# Mutating a nanobody against a TRAPP subunit 2-like protein

The target is trafficking protein particle complex subunit 2-like protein from Rhabditida: MVISVAIITKESSPLYLNVSEKESSREFDIQMFIYCSLDIVDEKVFGANKTLELYLGPLISDQNFKSFGYVTSTNVKMIIVTEVGDISLKDQDIRSMFKRLHSAYCNSLSNPFYVPGQLIKSKVLDETVKEIFAT

The starting nanobody, numbered sequentially like the target, is: QVQLQESGGGLVEAGGSLRLSCLGSGLISSFNLVGWFRQAPGKEREFVASIYLKRNITNYADSVKGRFTISRDNAKNTVYLQMSSLKPEDTAVYYCAGKRYGEETVWGQGTQVTVSS

Co-folded model of the target and the binder:
């Protein structure tokens, strides 16, 4: 089960951070897990084993959470957090979620009133994230 | 274990400003994540703002974005919440929270903020 989605600038500012309503009591723990996951994103982006694709795969895992990473060509970082041990979510499912999330993100930037660096407010992005949480 | 103590709460008119302080009994920089939550009577405690100290990443609830600023002063061992353009709906007990990776969240005792109309 997906419990959180985050979109973070190349300067490490959160543009979008959504925690599933049923996980709201653990929001602080989930924020911590997302920020720790960014350290692994940096290693994969700047490390010797740099991947050729945008999907980074699993980032970190603990007793409660597992994170997956995705980086756009403009160095925008996307993180999906799941419950640990959810065997119904395959790697292919996570890849598909990132593709949908990336598409919704790009759509949100087409708004002529959007100011870069500000929090993203987009109904398409919100709907996409709700569908991801429902998976 | 570092204990947290809030201060700076009080009564203020709508549109006014307050600065809350969170002081640690030990080094507040020993936490990875420090934040502010609030709880109004009869409501669940809700997230307000956080700062991830390693990367200086700040995050805010939508309801306070643009009005509140979280910051830290390592020399004073303090994390601040600067509140501006206060509204009656900001009335709550405000709690400081600190978290180290793999540990339970440490909570302060809370400080009352009351915004009159």
């Amino acid at each position: 089960m997906v419990i959180s989605v985050a979109i973070i600038t190349k300067e490490s500012s959160p543009l979008y951070l959504n925690v599933s309503e049923k996980e709201s009591s653990r929001e602080f723990d989930i924020q911590m897990f997302i920020y720790c996951s960014l350290d692994i994103v940096d290693e994969k982006v700047f490390g010797a084993n740099k991947t050729l694709e945008l999907y980074l795969g699993p980032l970190i895992s603990d007793q409660n959470f597992k994170s997956f990473g995705y980086v756009t060509s403009t160095n925008v970082k996307m993180i999906i957090v799941t419950e640990v041990g959810d065997i119904s979510l395959k790697d292919q499912d996570i890849r598909s979620m990132f593709k949908r999330l990336h598409s919704a993100y790009c759509n949100s930037l087409s708004n002529p009133f959007y100011v870069p660096g500000q929090l993203i407010k987009s109904k398409v992005l919100d709907e996409t994230v709700k569908e991801i949480f429902a998976t | 274990q570092v204990q947290l103590q809030e201060s700076g709460g009080g009564l203020v008119e709508a549109g006014g400003s307050l600065r809350l302080s969170c002081l640690g009994s030990g080094l507040i920089s020993s936490f990875n994540l420090v934040g502010w939550f609030r709880q109004a009577p009869g409501k669940e405690r809700e997230f307000v703002a956080s700062i991830y100290l390693k990367r200086n990443i700040t995050n805010y609830a939508d309801s306070v974005k643009g009005r509140f600023t979280i910051s830290r002063d390592n020399a004073k061992n303090t994390v601040y919440l600067q509140m501006s353009s206060l509204k009656p709906e900001d009335t709550a007990v405000y709690y400081c929270a600190g978290k180290r990776y793999g540990e339970e969240t440490v909570w302060g005792q809370g400080t009352q903020v009351t915004v009159s109309s």

Every target–binder complex here is a model, and every binding outcome is a prediction drawn from those models, not a measurement.

1. What happens when the nanobody's Tyr101, a CDR3 residue resting against the target's Cys36, is mutated to Leu? The mutant ranks worse than the starting design, our first baseline. Leucine still reaches Cys36, so the broad ring or its hydroxyl may offer something that a smaller aliphatic group cannot.

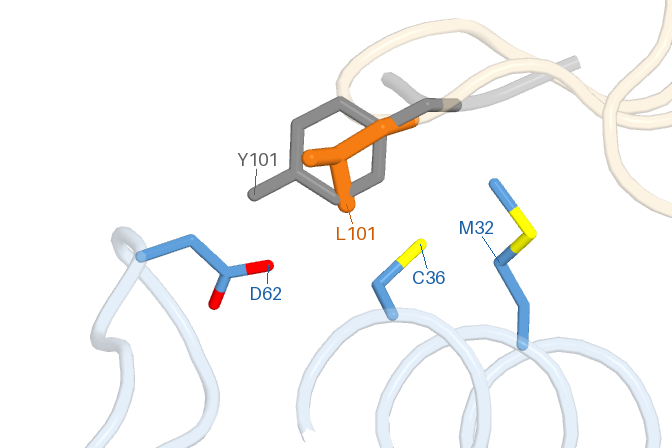
Tyr101 to Leu near target Met32, Cys36 and Asp62, with the old side chain gray, the new one orange and the target's residues blue. Only one of the repeated predictions is pictured each time, with dashes for its possible hydrogen bonds; the text follows the consensus of the predictions, so the two can differ.

2. Does Val34 to Ile matter in CDR1, where the valine only grazes the target's Phe28? Computed binding stays about level, and valine is kept. Isoleucine is just as marginal a neighbor of Phe28, so its extra carbon seems to add little.

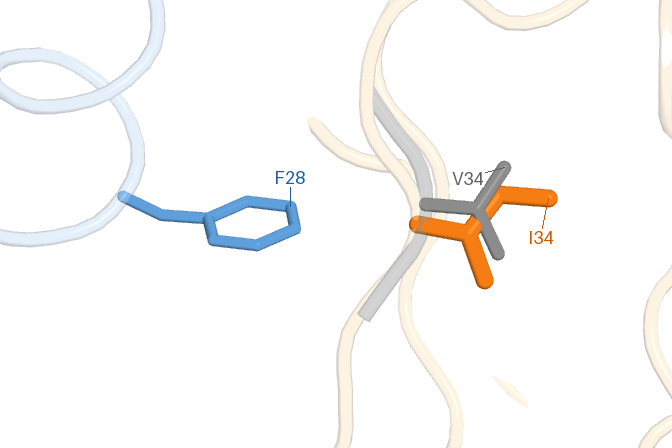
Val34 to Ile beside target Phe28.

3. What about Leu33 to Ala, at a CDR1 position touching the target's Phe28, Gln31, Met32 and Tyr35? This mutant scores far below the baseline. Alanine holds on to Phe28 alone, and the nanobody's Ala97 slips away from that ring. Lost packing may contribute, although the nanobody's Ser50 and Asn59 pick up new contacts.

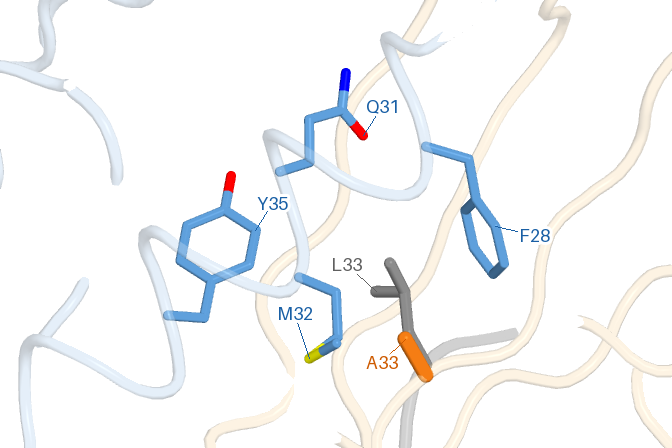
Leu33 to Ala with target Phe28, Gln31, Met32 and Tyr35.

4. How does Arg55 to Tyr fare? This CDR2 arginine forms salt bridges with the target's Asp39 and Asp42, hydrogen bonds to Ser12 and the Leu38 backbone, and lies near the like-charged Lys77. Computed binding drops sharply. Tyrosine touches Ser12 and Leu38 and hydrogen bonds to Asp39, but a neutral ring probably cannot replace the charge pairing.

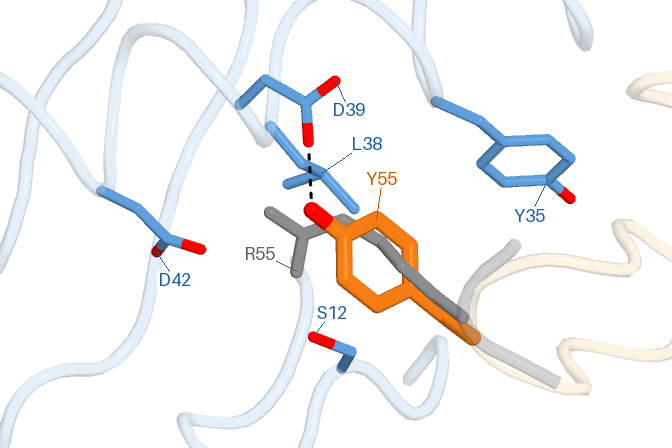
Arg55 to Tyr with target Ser12, Tyr35, Leu38, Asp39 and Asp42.

5. CDR3's Gly98 only brushes the target's Phe28, so what does Gly98 to Phe do? The mutant ranks about even with the baseline and is not carried forward. The new ring makes no lasting contact with the target, which suggests that it points away from the interface.

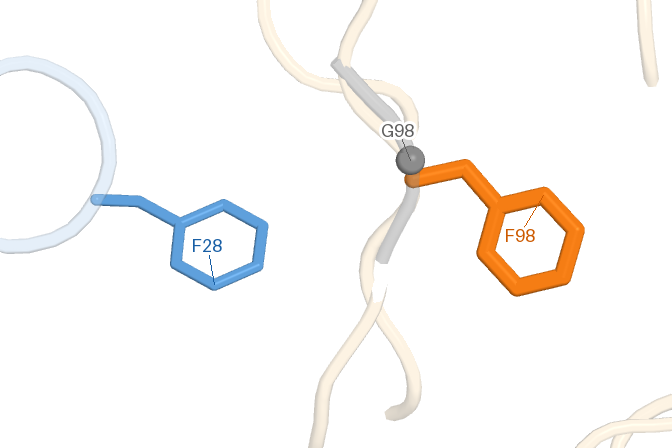
Gly98 to Phe near target Phe28.

6. Next door, Ala97 sits against the target's Phe28. What comes of mutating Ala97 to Tyr? It underperforms badly in silico. The model settles on no reliable binding arrangement, so there are no contacts to interpret, though crowding by the large ring is plausible.

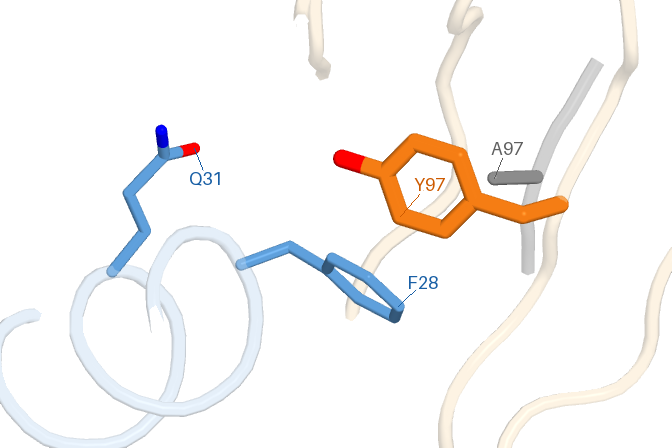
Ala97 to Tyr with target Phe28 and Gln31.

7. How does Leu33 to Ser affect the spot where leucine meets the target's Phe28, Gln31, Met32 and Tyr35? It scores roughly level with the baseline, which stands. Serine touches Phe28 and Met32, and the nanobody's Phe47 and Ser50 move onto Phe28, while its Lys99 loses a salt bridge to the target's Asp29. These shifts don't clearly explain why serine is tolerated when alanine is not, and side-chain size alone cannot account for it.

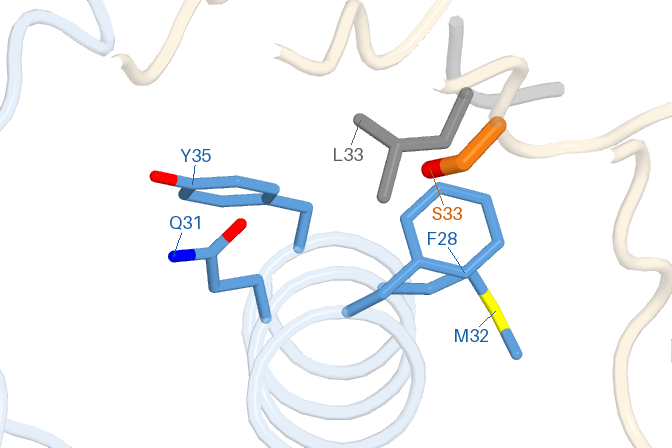
Leu33 to Ser with target Phe28, Gln31, Met32 and Tyr35.

8. In CDR2, Lys54 forms a salt bridge with the target's Asp39. What is the effect of Lys54 to His? Computed binding goes down. Histidine hardly reaches Asp39, and being shorter and mostly uncharged, it is probably a poor partner for the carboxylate.

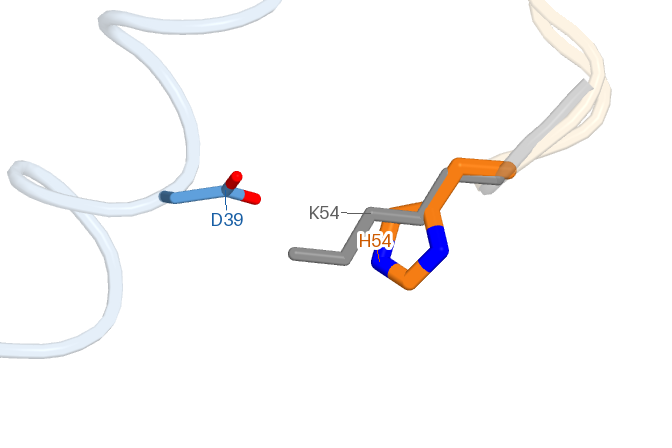
Lys54 to His beside target Asp39.

9. What does Ile57 to Tyr do in CDR2, where isoleucine lies against the target's Ser12, Pro14 and Tyr35? The ranking hardly moves, and isoleucine stays. Tyrosine keeps those neighbors and adds the target's Ser13 and Leu38. There appears to be room here, but wider contact brings no predicted gain.

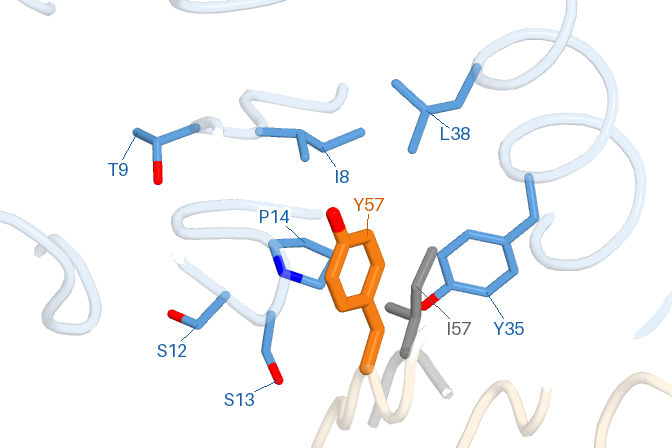
Ile57 to Tyr with target Ile8, Thr9, Ser12, Ser13, Pro14, Tyr35 and Leu38.

10. And Leu33 to Phe, putting a ring where leucine touches the target's Phe28, Gln31, Met32 and Tyr35? The mutant ranks far worse, and no dependable complex emerges. A rigid ring may not fit against this stretch of helix, but there are no contacts to confirm that.

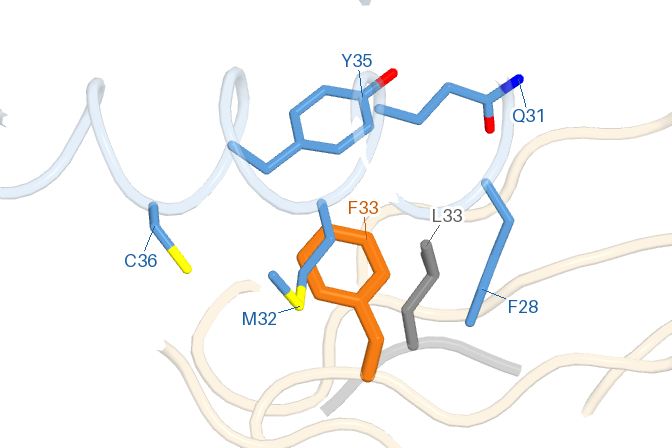
Leu33 to Phe with target Phe28, Gln31, Met32, Tyr35 and Cys36.

11. What follows from Arg55 to His, at the residue that bridges the target's Asp39 and Asp42 and also engages Ser12 and Leu38? It scores below the baseline. Only a hydrogen bond to Asp39 is left. As with tyrosine, the salt bridges vanish, suggesting that this site wants a long, positively charged side chain.

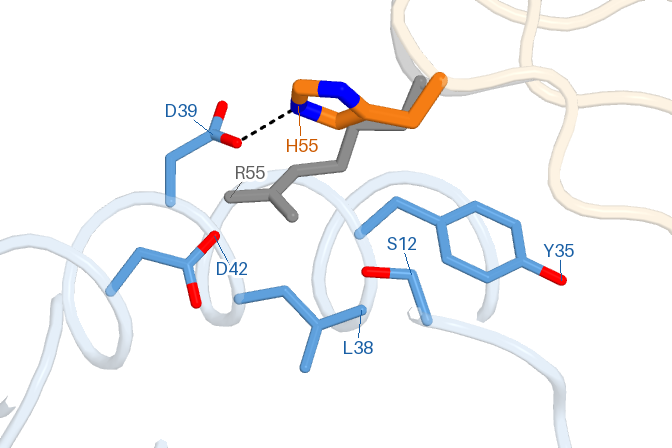
Arg55 to His with target Ser12, Tyr35, Leu38, Asp39 and Asp42.

12. How does Ala97 to Lys play out, given alanine's contact with the target's Phe28? Computed binding falls steeply. Lysine still touches the ring, but in the nanobody Thr105 loses the target's Phe28, Tyr101 loses Cys36 and Phe47 loses Glu27. A long, charged chain probably disturbs a snug, nonpolar spot.

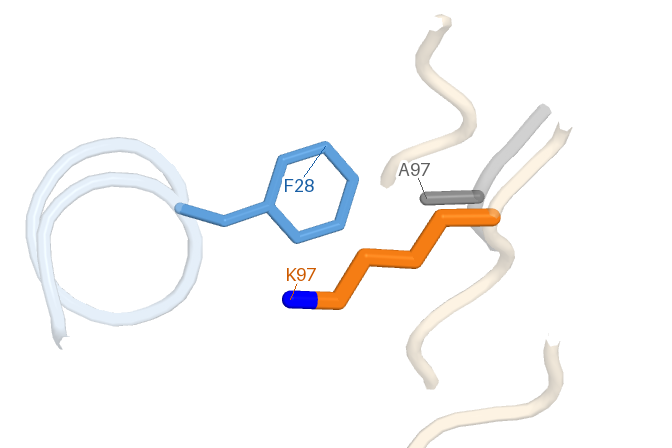
Ala97 to Lys beside target Phe28.

13. Ser50 in CDR2 hydrogen bonds to the target's Gln31. Where does Ser50 to Asn land? It ranks far worse than the baseline. The hydrogen bond survives and the nanobody's Asn59 adds another, yet framework Phe47 parts from the target's Glu27 and Gln31. The bulkier amide may be pushing the surfaces out of register.

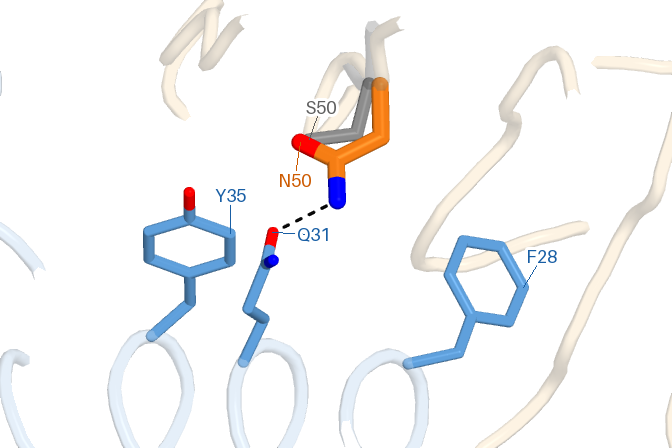
Ser50 to Asn with target Phe28, Gln31 and Tyr35.

14. What about Asn32 to Asp, at a CDR1 residue leaning on the target's Met32? This mutant outperforms the baseline in silico and replaces it, so Asp32 is carried forward. Aspartate makes the same Met32 contact, leaving the gain unexplained by the contacts. With the shape almost unchanged, the added negative charge is a possible cause.

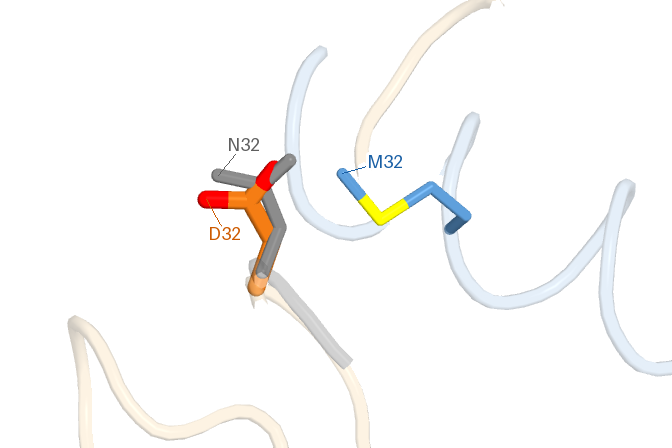
Asn32 to Asp beside target Met32.

15. In the new baseline, Leu33 touches the target's Phe28, Met32 and Tyr35. What does Leu33 to Met bring? The mutant scores below that baseline. Methionine trades Tyr35 for Gln31, and the nanobody's Ser50 and Asn59 gain the same contacts they did with alanine. A hydrophobic side chain is apparently not enough, and exact shape may matter.

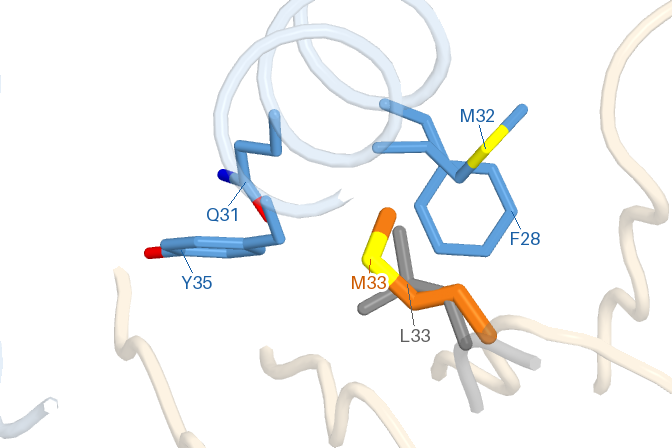
Leu33 to Met with target Phe28, Gln31, Met32 and Tyr35.

16. With Asp32 in place and Ala97 still against the target's Phe28, how does Ala97 to Tyr fare? It underperforms by a wide margin in silico. This time tyrosine is modeled against Phe28, and the nanobody's Tyr101 and Gly102 reach the target's Asp29. However, its Leu33 loses the target's Tyr35, and its Phe47 loses Glu27 and Gln31. Together with the lysine result, this suggests that position 97 needs to stay small.

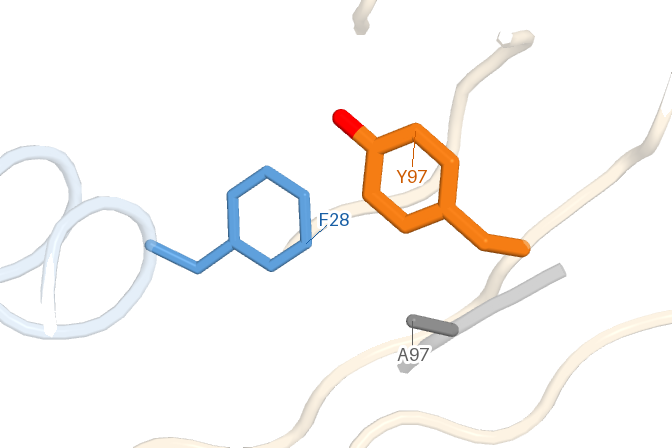
Ala97 to Tyr beside target Phe28.

17. What is the result of Tyr52 to Glu, where the CDR2 ring lies against the target's Met32 and Tyr35? Computed binding declines. Glutamate keeps Tyr35 but loses Met32, and a carboxylate is probably ill suited to this largely nonpolar patch.

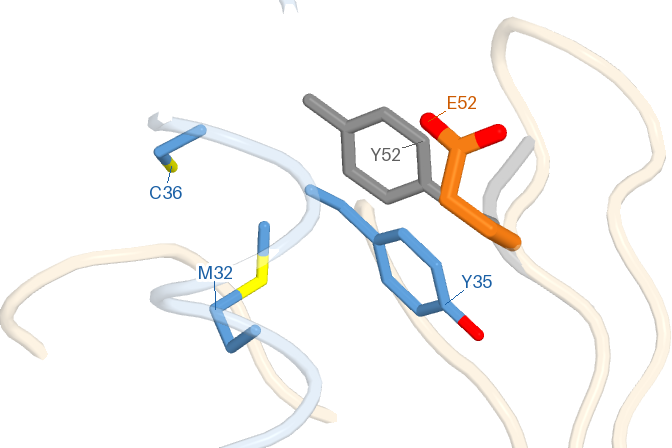
Tyr52 to Glu with target Met32, Tyr35 and Cys36.

18. Gly35 in CDR1 makes only glancing contact with the target's Phe28. What happens with Gly35 to Leu? The mutant ranks better and becomes the baseline. Leucine settles against Phe28, likely filling space that glycine left empty. The nanobody's Phe47 shifts from the target's Glu27 and Gln31 onto the same ring, its Tyr101 gains Asp29 and Phe65, and its Leu33 lets go of Tyr35.

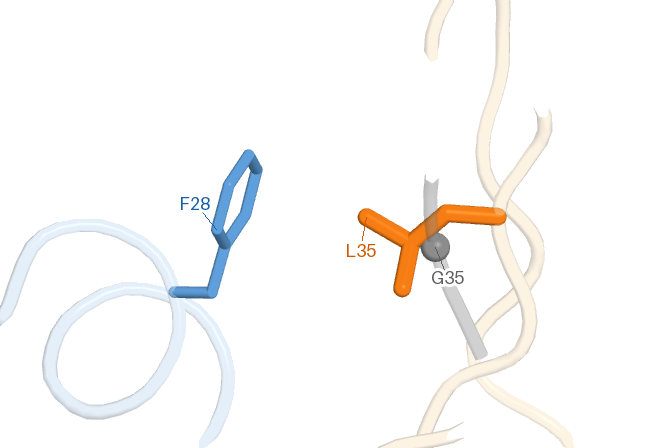
Gly35 to Leu beside target Phe28.

The best design overall carries Asn32 to Asp and Gly35 to Leu, and it ranks better than the start, with a confidently predicted interface. Its sequence is: QVQLQESGGGLVEAGGSLRLSCLGSGLISSFDLVLWFRQAPGKEREFVASIYLKRNITNYADSVKGRFTISRDNAKNTVYLQMSSLKPEDTAVYYCAGKRYGEETVWGQGTQVTVSS

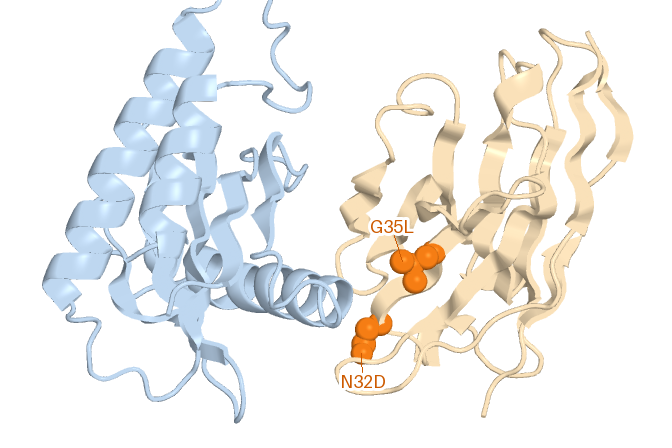
The whole final complex, with the target pale blue, the nanobody pale orange and the side chains that differ from the start as orange spheres.

So what does this target want from a binder? The predictions favor a close nonpolar fit around its Phe28, supplied by the nanobody's Leu33, Leu35, Phe37 and Phe47 and the stem of Lys99. Leucine beats glycine at position 35, while extra bulk at 34 or 98 adds nothing. At 33, leucine is the safest choice, with only serine matching it.

Farther along the helix, the models favor Asp32 beside the target's Met32, and Tyr52 against Met32 and Tyr35. Position 57 accepts isoleucine or tyrosine. Tyrosine is preferred to leucine at 101, where in the final model it touches the target's Asp29, Met32, Phe33 and Phe65 and hydrogen bonds to the target's Asp62.

The target's acidic residues call for positive partners: Arg55 for Asp39 and Asp42, and Lys99, which was not varied, for Asp29. Lysine is also favored over histidine at 54, although its salt bridge is absent from the final model. The predictions argue against giving up the charge at 54 or 55, placing alanine, phenylalanine or methionine at 33, putting glutamate at 52, or enlarging Ser50 or Ala97.